# A nanobody against a Gleimia hominis nucleotidyltransferase family protein

Target sequence: MTVLKDNGMYDPAVFGSSARQEDSDQSDLDIVVSTDKPLGFFSLAVVQEKLSNLVGVPVDLVYRQSLLPDVSKQIEQESIAI

Starting nanobody, numbered sequentially rather than by an antibody scheme: QVQLVESGGGVVQAGGSLRLSCAASGSTSNIKLTAWYRQAPGNVRRLVAAIETRDGTANYEDSVRGRFTISRDNAENTVSLQMNSLKPEDTAIYYCNVIQWDPARGYPKSSWGQGTQVTVSS

Folding the sequences together gives this model.
């Protein structure tokens, strides 16, 4: 996905309520990504905006590197690669 | 939970100025980024300006650079958007957003305010 690549992000996966098929019409789409560089929250916000516009629903973007170990394990068990 | 309340919207003539404020209350620790977005009728919500909590770095959408200034008042737990030289195309609902570390979720999440209307008449 060009938006992610241009911002140094890779290996996107959907998790949370959308991955479990529990979401409503107005639920955010939760996406986790990896990055090779130190995390910046402005970059997260920019990519969230671009992805939201592309997919037509709000996107909540999360770095794998920001996850606590227990949370990371849970997310990887439920996530669906895209 | 953090609660965000926007204020300062209104109707102004082109060339005028407005100052929006976003007051954060509740669980306000661990806010990493505060941003203003806007949504014009029939359009998607777009990022306008953001300020990072760590170092105060501010970033702007190209169309507002030089006209809008985002600033943070740490003592009041508020973030403001000073909007100068307003144009009719700046007409939109303006939303405050934060990205915050949420211990209950174990990862960062977005929270949104209710929005404040800005209308710029020619």
């Amino acid at each position: 996905m060009t938006v992610l690549k241009d911002n140094g992000m890779y290996d996107p996966a959907v998790f949370g309520s959308s991955a479990r098929q529990e979401d409503s019409d107005q639920s955010d789409l939760d996406i986790v990504v990896s990055t090779d560089k130190p995390l910046g929250f402005f970059s997260l916000a920019v990519v969230q905006e671009k992805l939201s516009n592309l997919v037509g629903v709000p996107v909540d973007l999360v770095y794998r590197q920001s996850l606590l170990p227990d949370v990371s394990k849970q997310i990887e068990q439920e996530s669906i690669a895209i | 939970q953090v609660q965000l309340v926007e204020s300062g919207g209104g109707v102004v003539q082109a060339g005028g100025s407005l100052r929006l404020s976003c007051a954060a209350s509740g669980s306000t620790s661990n806010i990493k980024l505060t941003a203003w977005y806007r949504q014009a009728p029939g359009n998607v919500r777009r990022l306008v300006a953001a300020i990072e909590t760590r170092d105060g770095t501010a970033n702007y959408e190209d169309s507002v650079r030089g006209r809008f200034t985002i600033s943070r008042d740490n003592a009041e737990n508020t973030v403001s958007l000073q909007m100068n030289s307003l144009k009719p195309e700046d007409t939109a609902i303006y939303y405050c957003n934060v990205i915050q570390w949420d211990p209950a979720r174990g990862y960062p999440k977005s929270s949104w305010g209710q929005g404040t209307q800005v209308t710029v008449s020619s």

All structures and outcomes here are computed predictions, untested by experiment.

## The CDR3 loop

The first swap, W101Y, replaces a CDR3 tryptophan that rests against target Leu68. The sequence containing it is predicted to bind more tightly than the start and becomes the template, the design on which further swaps are made. Tyr101 has no lasting target contact, and binder Tyr107 leaves target Val71. However, binder Lys109 gains a salt bridge to target Asp30, and binder Ser110 a backbone hydrogen bond to target Asp60. The smaller ring may let the loop settle toward these aspartates.

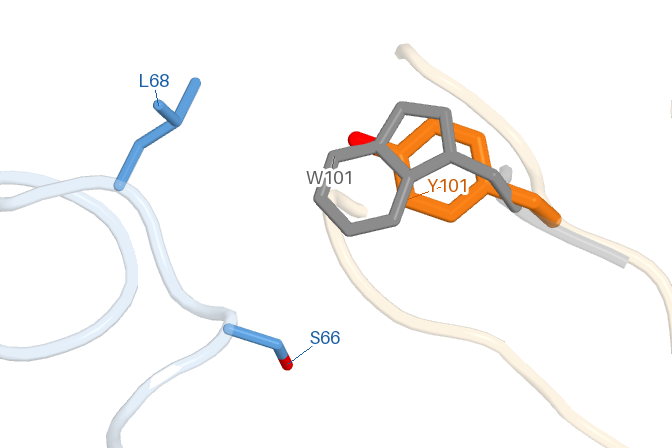
W101Y, with the old side chain gray, the new one orange, and target Ser66 and Leu68 blue. Only one of the repeated predictions is pictured each time, with dashes for its possible hydrogen bonds; only those that persist from model to model count as bonds in the text.

K109S and S110V change the lysine paired with target Asp30 and Asp60 and the serine hydrogen-bonded to Asp60. What they produce is far weaker predicted binding. No reliable pose emerges, plausibly because both a charge and a hydroxyl are gone, though their effects cannot be separated.

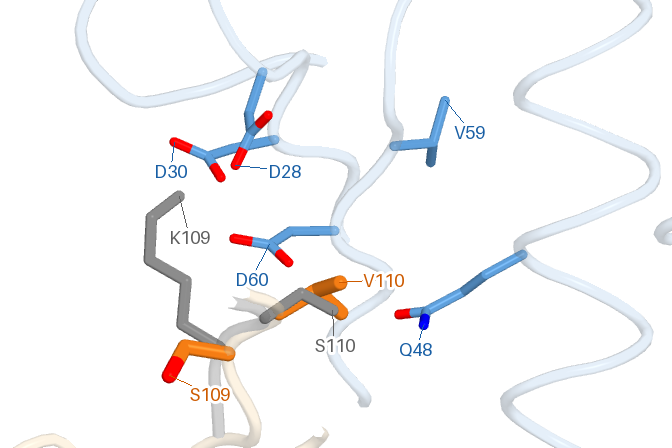
K109S and S110V with target Asp28, Asp30, Gln48, Val59 and Asp60.

S110T adds a methyl group to that same serine facing target Asp60. Following this swap, the target is expected to be bound less well than by the template. Thr110 keeps the Asp60 bonds and adds one to target Gln48, but binder Lys109 loses target Asp30 and binder Leu47 loses target Val46. The new bond may not repay those losses.

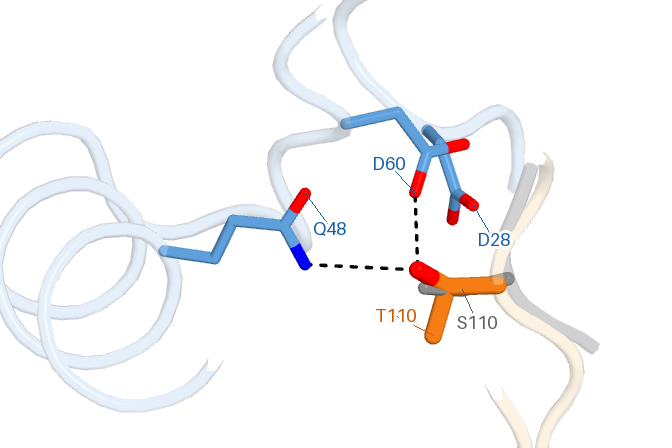
S110T with target Asp28, Gln48 and Asp60.

Y107M replaces the CDR3 ring lying against target Phe15, Val62, Leu67 and Ile75. Applied to the template, it disfavors modelled binding. Met107 reaches all but Ile75, and the salt bridge from binder Lys109 to target Asp30 disappears. Either loss could contribute.

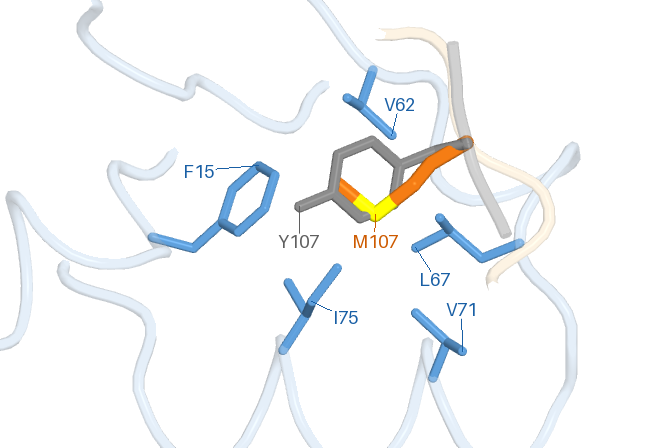
Y107M with target Phe15, Val62, Leu67, Val71 and Ile75.

## The target's phenylalanines and acidic patch

In CDR1, K32F and L33I alter a lysine touching target Phe41 and a leucine touching Phe41 and Phe42. The sequence containing both is predicted to bind far more loosely. It has no dependable placement on the target, so contacts cannot show which swap is responsible.

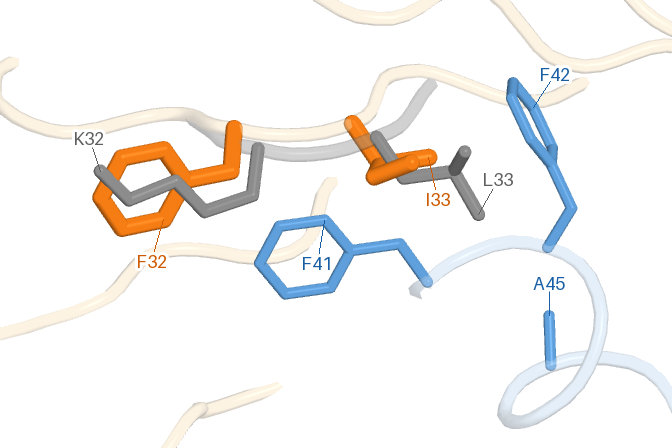
K32F and L33I with target Phe41, Phe42 and Ala45.

S110I puts a hydrocarbon side chain where the CDR3 serine bonds to target Asp60. What this produces is much weaker computed binding, with no convincing pose. Isoleucine is bulkier and its side chain cannot donate a hydrogen bond, which suggests that the carboxylate needs a small polar partner here.

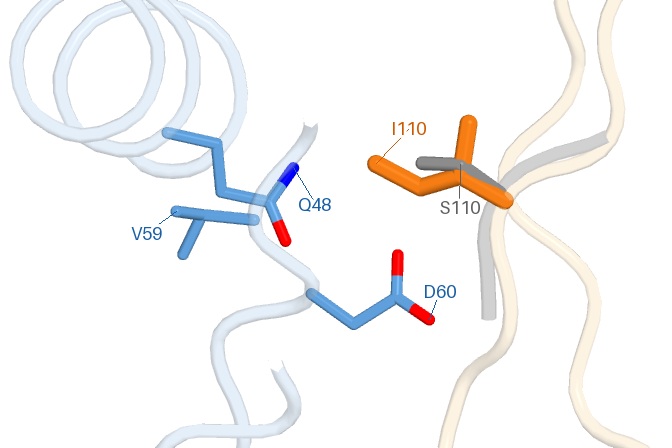
S110I with target Gln48, Val59 and Asp60.

L33F enlarges the CDR1 leucine beside target Phe41 and Phe42. Following it, the target is predicted to be bound about as well as by the template, which stays. Phe33 additionally reaches target Ala45, and binder Glu52 meets Phe41. Meanwhile binder Ile99 leaves Phe41 and binder Tyr107 leaves target Leu67, so gains and losses may cancel.

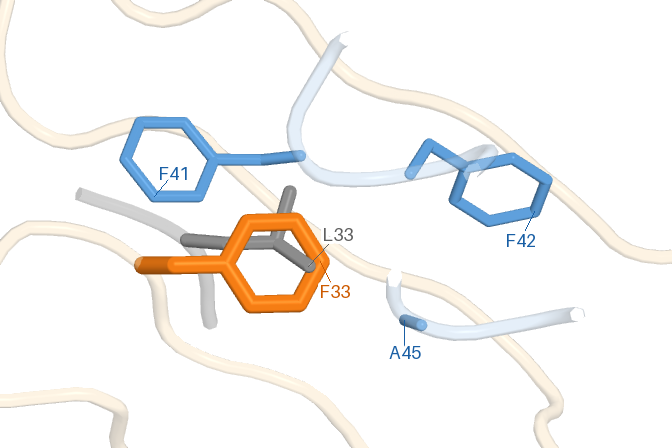
L33F with target Phe41, Phe42 and Ala45.

N59E changes a CDR2 asparagine resting on target Phe42, while R105K changes a CDR3 arginine grazing target Val71. Applied to the template, the pair disfavors predicted binding. Both new residues keep those contacts, but binder Ile99 and Tyr107 lose target Phe41 and Leu67, respectively. A negative charge may suit the aromatic surface poorly, though neither swap is tested alone.

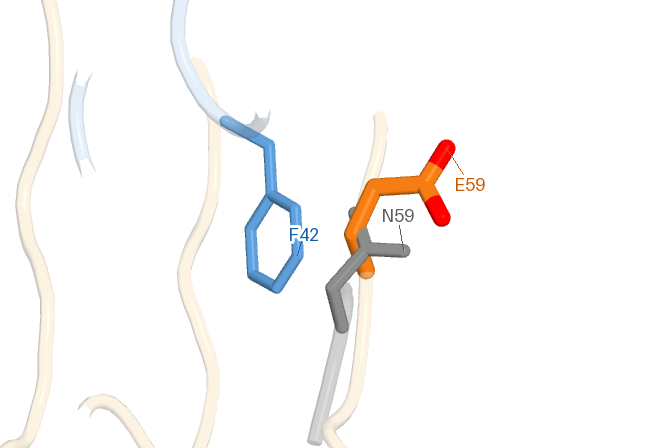
N59E with target Phe42.

Y107L exchanges the CDR3 tyrosine spanning target Phe15, Val62, Leu67 and Ile75. The sequence containing it binds far more loosely in the prediction. Leu107 retains only Phe15, and its shorter, branched shape probably cannot span the patch. Binder Glu52 gains hydrogen bonds to the backbone of target Phe41 and Phe42, and binder Pro108 settles on Val62. Against that, binder Ile99 loses Phe41, Lys109 loses target Asp30, and Ser110 loses its backbone bond to target Asp60.

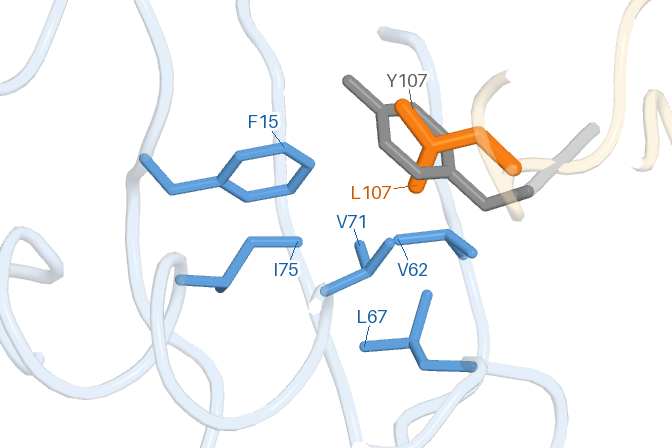
Y107L with target Phe15, Val62, Leu67, Val71 and Ile75.

## Around target Phe41, Phe42 and Ala45

P108L and S110T change a CDR3 proline that brushes target Phe41 and Val62 and the serine bonded to target Asp60. What they produce is tighter predicted binding, and this variant becomes the template. Leu108 lies against Phe41, and Thr110 hydrogen-bonds to target Gln48 and Asp60. Binder Ile99 moves from Phe41 to target Ala45, and binder Leu47 leaves target Val46. Since S110T alone is unfavorable, the gain probably depends on leucine covering the aromatic ring or freeing the loop from proline's constraint.

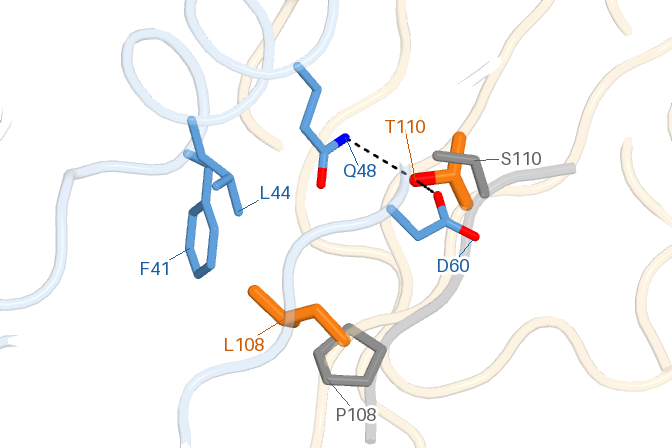
P108L and S110T with target Phe41, Leu44, Gln48 and Asp60.

N59I makes the CDR2 contact with target Phe42 hydrophobic. Following it, the target is expected to be bound worse than by the template. Ile59 still touches Phe42, joined by binder Glu52 and Thr57, and binder Arg45 gains a backbone hydrogen bond to target Asn53. Yet the binder's framework Leu47 loses Phe42, so the rearrangement may displace a more useful contact.

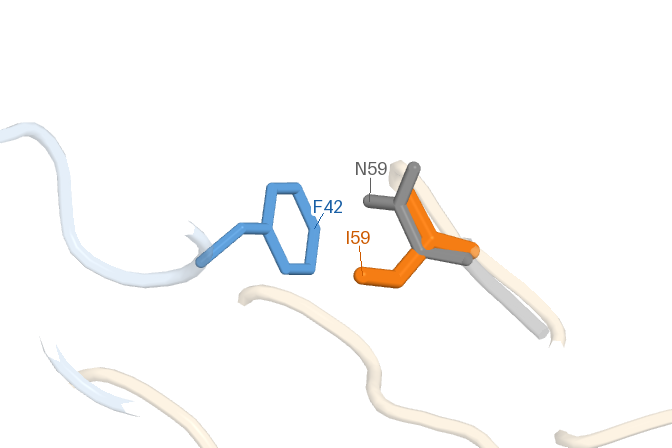
N59I with target Phe42.

L108V shortens the CDR3 leucine on target Phe41. Applied to the template, it is roughly neutral for predicted binding and is not kept. Val108 only skims target Phe41, Leu44, Leu61 and Val62, and binder Thr110 loses target Gln48. Binder Ile99 returns to Phe41, perhaps compensating.

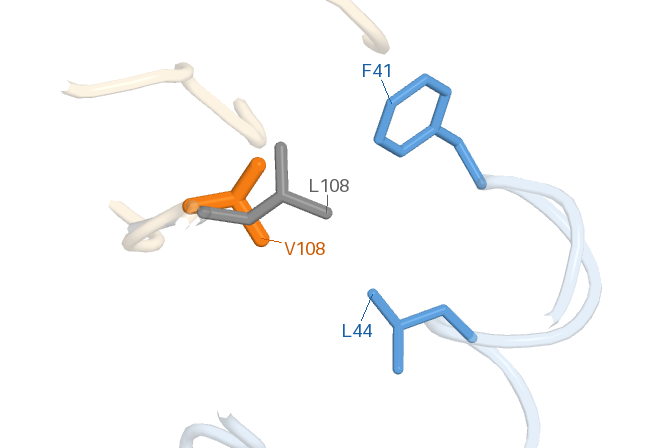
L108V with target Phe41 and Leu44.

L33I and L108F alter the CDR1 leucine on target Phe41 and Phe42 and the CDR3 leucine on Phe41. The sequence containing them is predicted to bind with about unchanged tightness, so the template stays. Both positions keep their partners. Binder Arg45, Ile99 and Lys109 add contacts with target Asn53, Phe41 and Asp60, respectively, without evident benefit. This surface seems to accept several hydrophobic shapes, which casts suspicion on K32F in the earlier CDR1 pair.

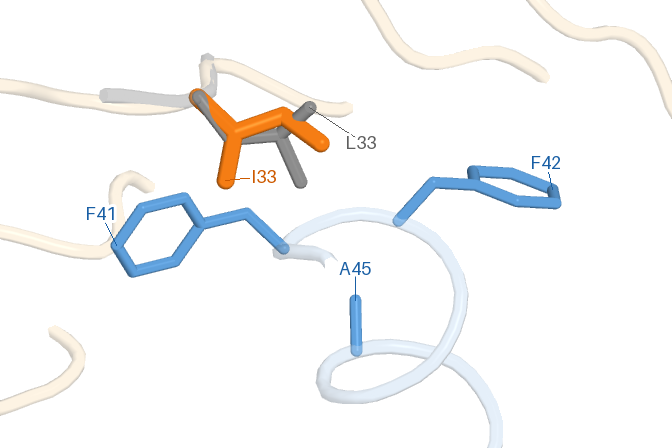
L33I with target Phe41, Phe42 and Ala45.

I99W places a large ring where the CDR3 isoleucine meets target Ala45. What it produces is weaker modelled binding. Trp99 covers target Leu44, Ala45 and Gln48, and binder Leu47 also reaches Ala45, but binder Thr110 loses its Gln48 bond. The added bulk may crowd the target helix.

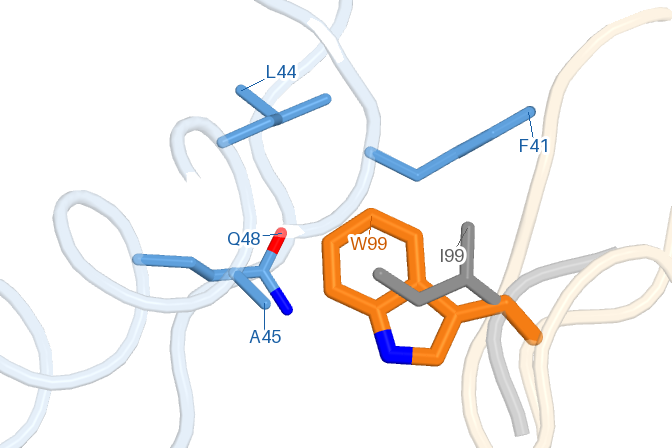
I99W with target Phe41, Leu44, Ala45 and Gln48.

## The CDR3 tip and CDR2

R105M and G106N change a CDR3 arginine lightly touching target Val71 and a glycine skimming target Ser66 and Leu67. Following these swaps, the target is predicted to be bound far worse than by the template. Met105 still grazes Val71, while Asn106 bonds to the Ser66 backbone and rests on target Leu68. These contacts do not explain the drop, but the loop may need glycine's backbone freedom.

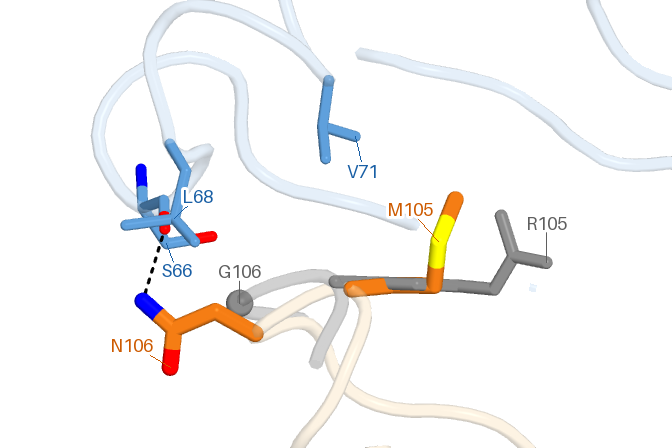
R105M and G106N with target Ser66, Leu68 and Val71.

Y107M is now made on the template carrying Leu108 and Thr110, where the tyrosine touches target Val62, Leu67 and Val71. Applied here, it favors predicted binding and gives the new template. Met107 contacts target Phe15, Val62 and Leu67, while binder Thr110 loses target Gln48. This time the swap gains Phe15 and costs no salt bridge, which may explain why the same flexible side chain fares differently in a changed loop.

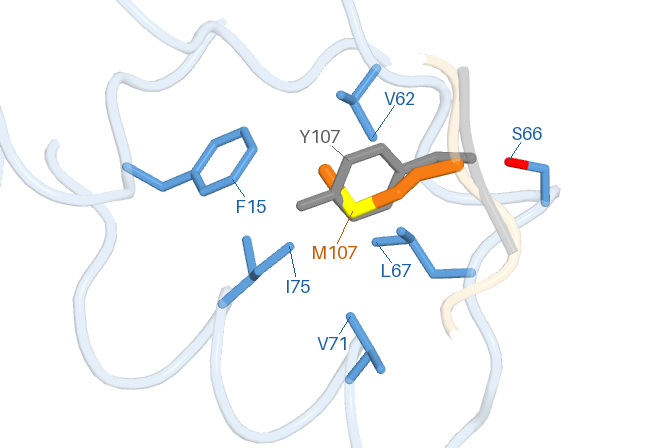
Y107M with target Phe15, Val62, Ser66, Leu67, Val71 and Ile75.

N59V and G106T replace the CDR2 asparagine on target Phe42 and the CDR3 glycine, whose backbone now bonds to target Ser66. The sequence containing them is predicted to bind far more loosely, with no trustworthy pose. This fits a preference for the original residues at both positions, without showing which matters more.

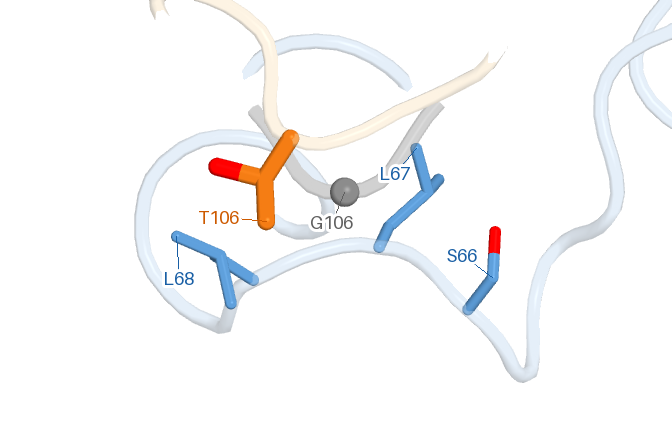
G106T, laid onto the earlier design's pose, with target Ser66, Leu67 and Leu68.

I99T and R105Y change the CDR3 isoleucine on target Ala45 and the arginine that now lies against target Val71 and bonds backbone to backbone with target Leu68. What they produce is essentially unaltered computed binding, and neither is kept. Thr99 makes no persistent contact, while Tyr105 preserves both interactions. The Ala45 contact may be dispensable, and a backbone bond can survive a change of side chain.

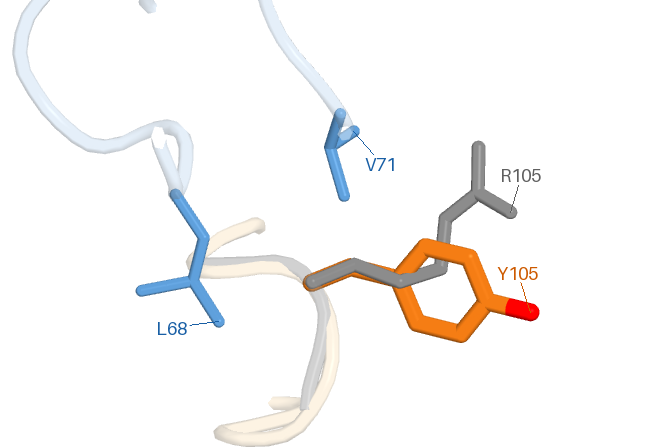
R105Y with target Leu68 and Val71.

E52L replaces a CDR2 glutamate in glancing contact with target Phe42. Following it, the target is expected to be bound less well than by the template. Leu52 meets target Phe41 and Phe42, and binder Thr57, Ile99 and Thr110 gain contacts with target Phe42, Phe41 and Gln48, respectively. As with N59I, however, binder Leu47 loses Phe42, which may outweigh the additions.

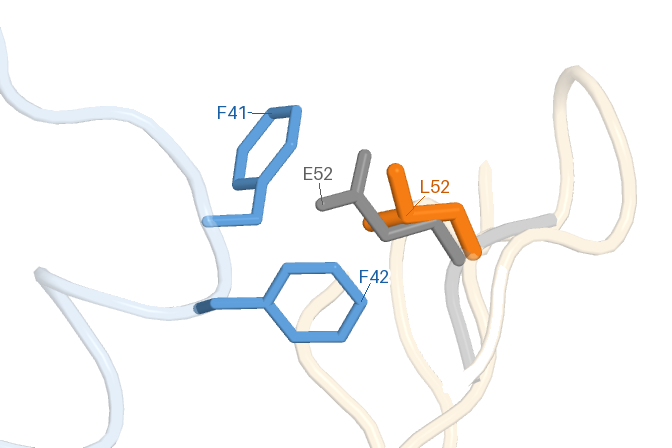
E52L with target Phe41 and Phe42.

## The whole interface

The best design carries W101Y, Y107M, P108L and S110T. It is predicted to bind far better than the start, with a confidently modelled interface.

Final sequence: QVQLVESGGGVVQAGGSLRLSCAASGSTSNIKLTAWYRQAPGNVRRLVAAIETRDGTANYEDSVRGRFTISRDNAENTVSLQMNSLKPEDTAIYYCNVIQYDPARGMLKTSWGQGTQVTVSS

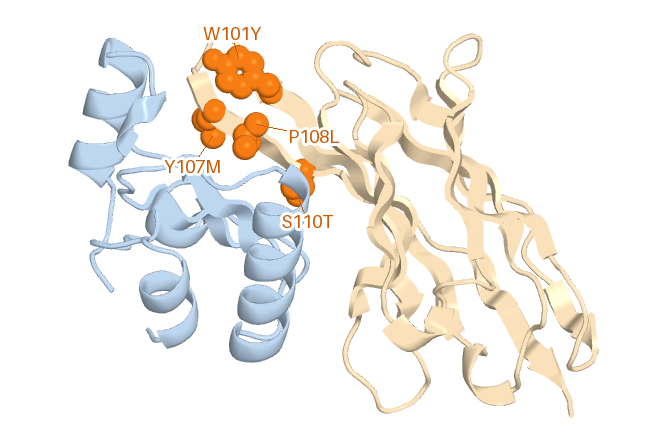
The final complex, with the target pale blue, the binder pale orange, and side chains that differ from the start as orange spheres.

The predictions favor a binder that covers target Phe41 with Lys32, Leu33 and Leu108, and target Phe42 with Leu33, Leu47, Ala50 and Asn59. Binder positions 33 and 108 accept several hydrophobic side chains. The framework also contributes, with binder Val44 and Arg45 on target Asn53 and the Leu47 backbone bonded to target Glu49.

In CDR3, they favor tyrosine over tryptophan at 101, and a side chain at 107 long enough to span target Phe15, Val62 and Leu67, with methionine preferred once Leu108 and Thr110 are present. The backbones of binder 105 and 106 hold target Leu68 and Ser66, and a small hydroxyl-bearing residue at 110 suits target Asp60. Binder Lys32, Gly106 and Lys109 are safest retained, although each is changed only in a paired swap.

The predictions argue against a purely hydrophobic side chain at binder position 110, leucine at 107, tryptophan at 99, and hydrophobic swaps at 52 or 59 that add contacts while drawing binder Leu47 away from target Phe42.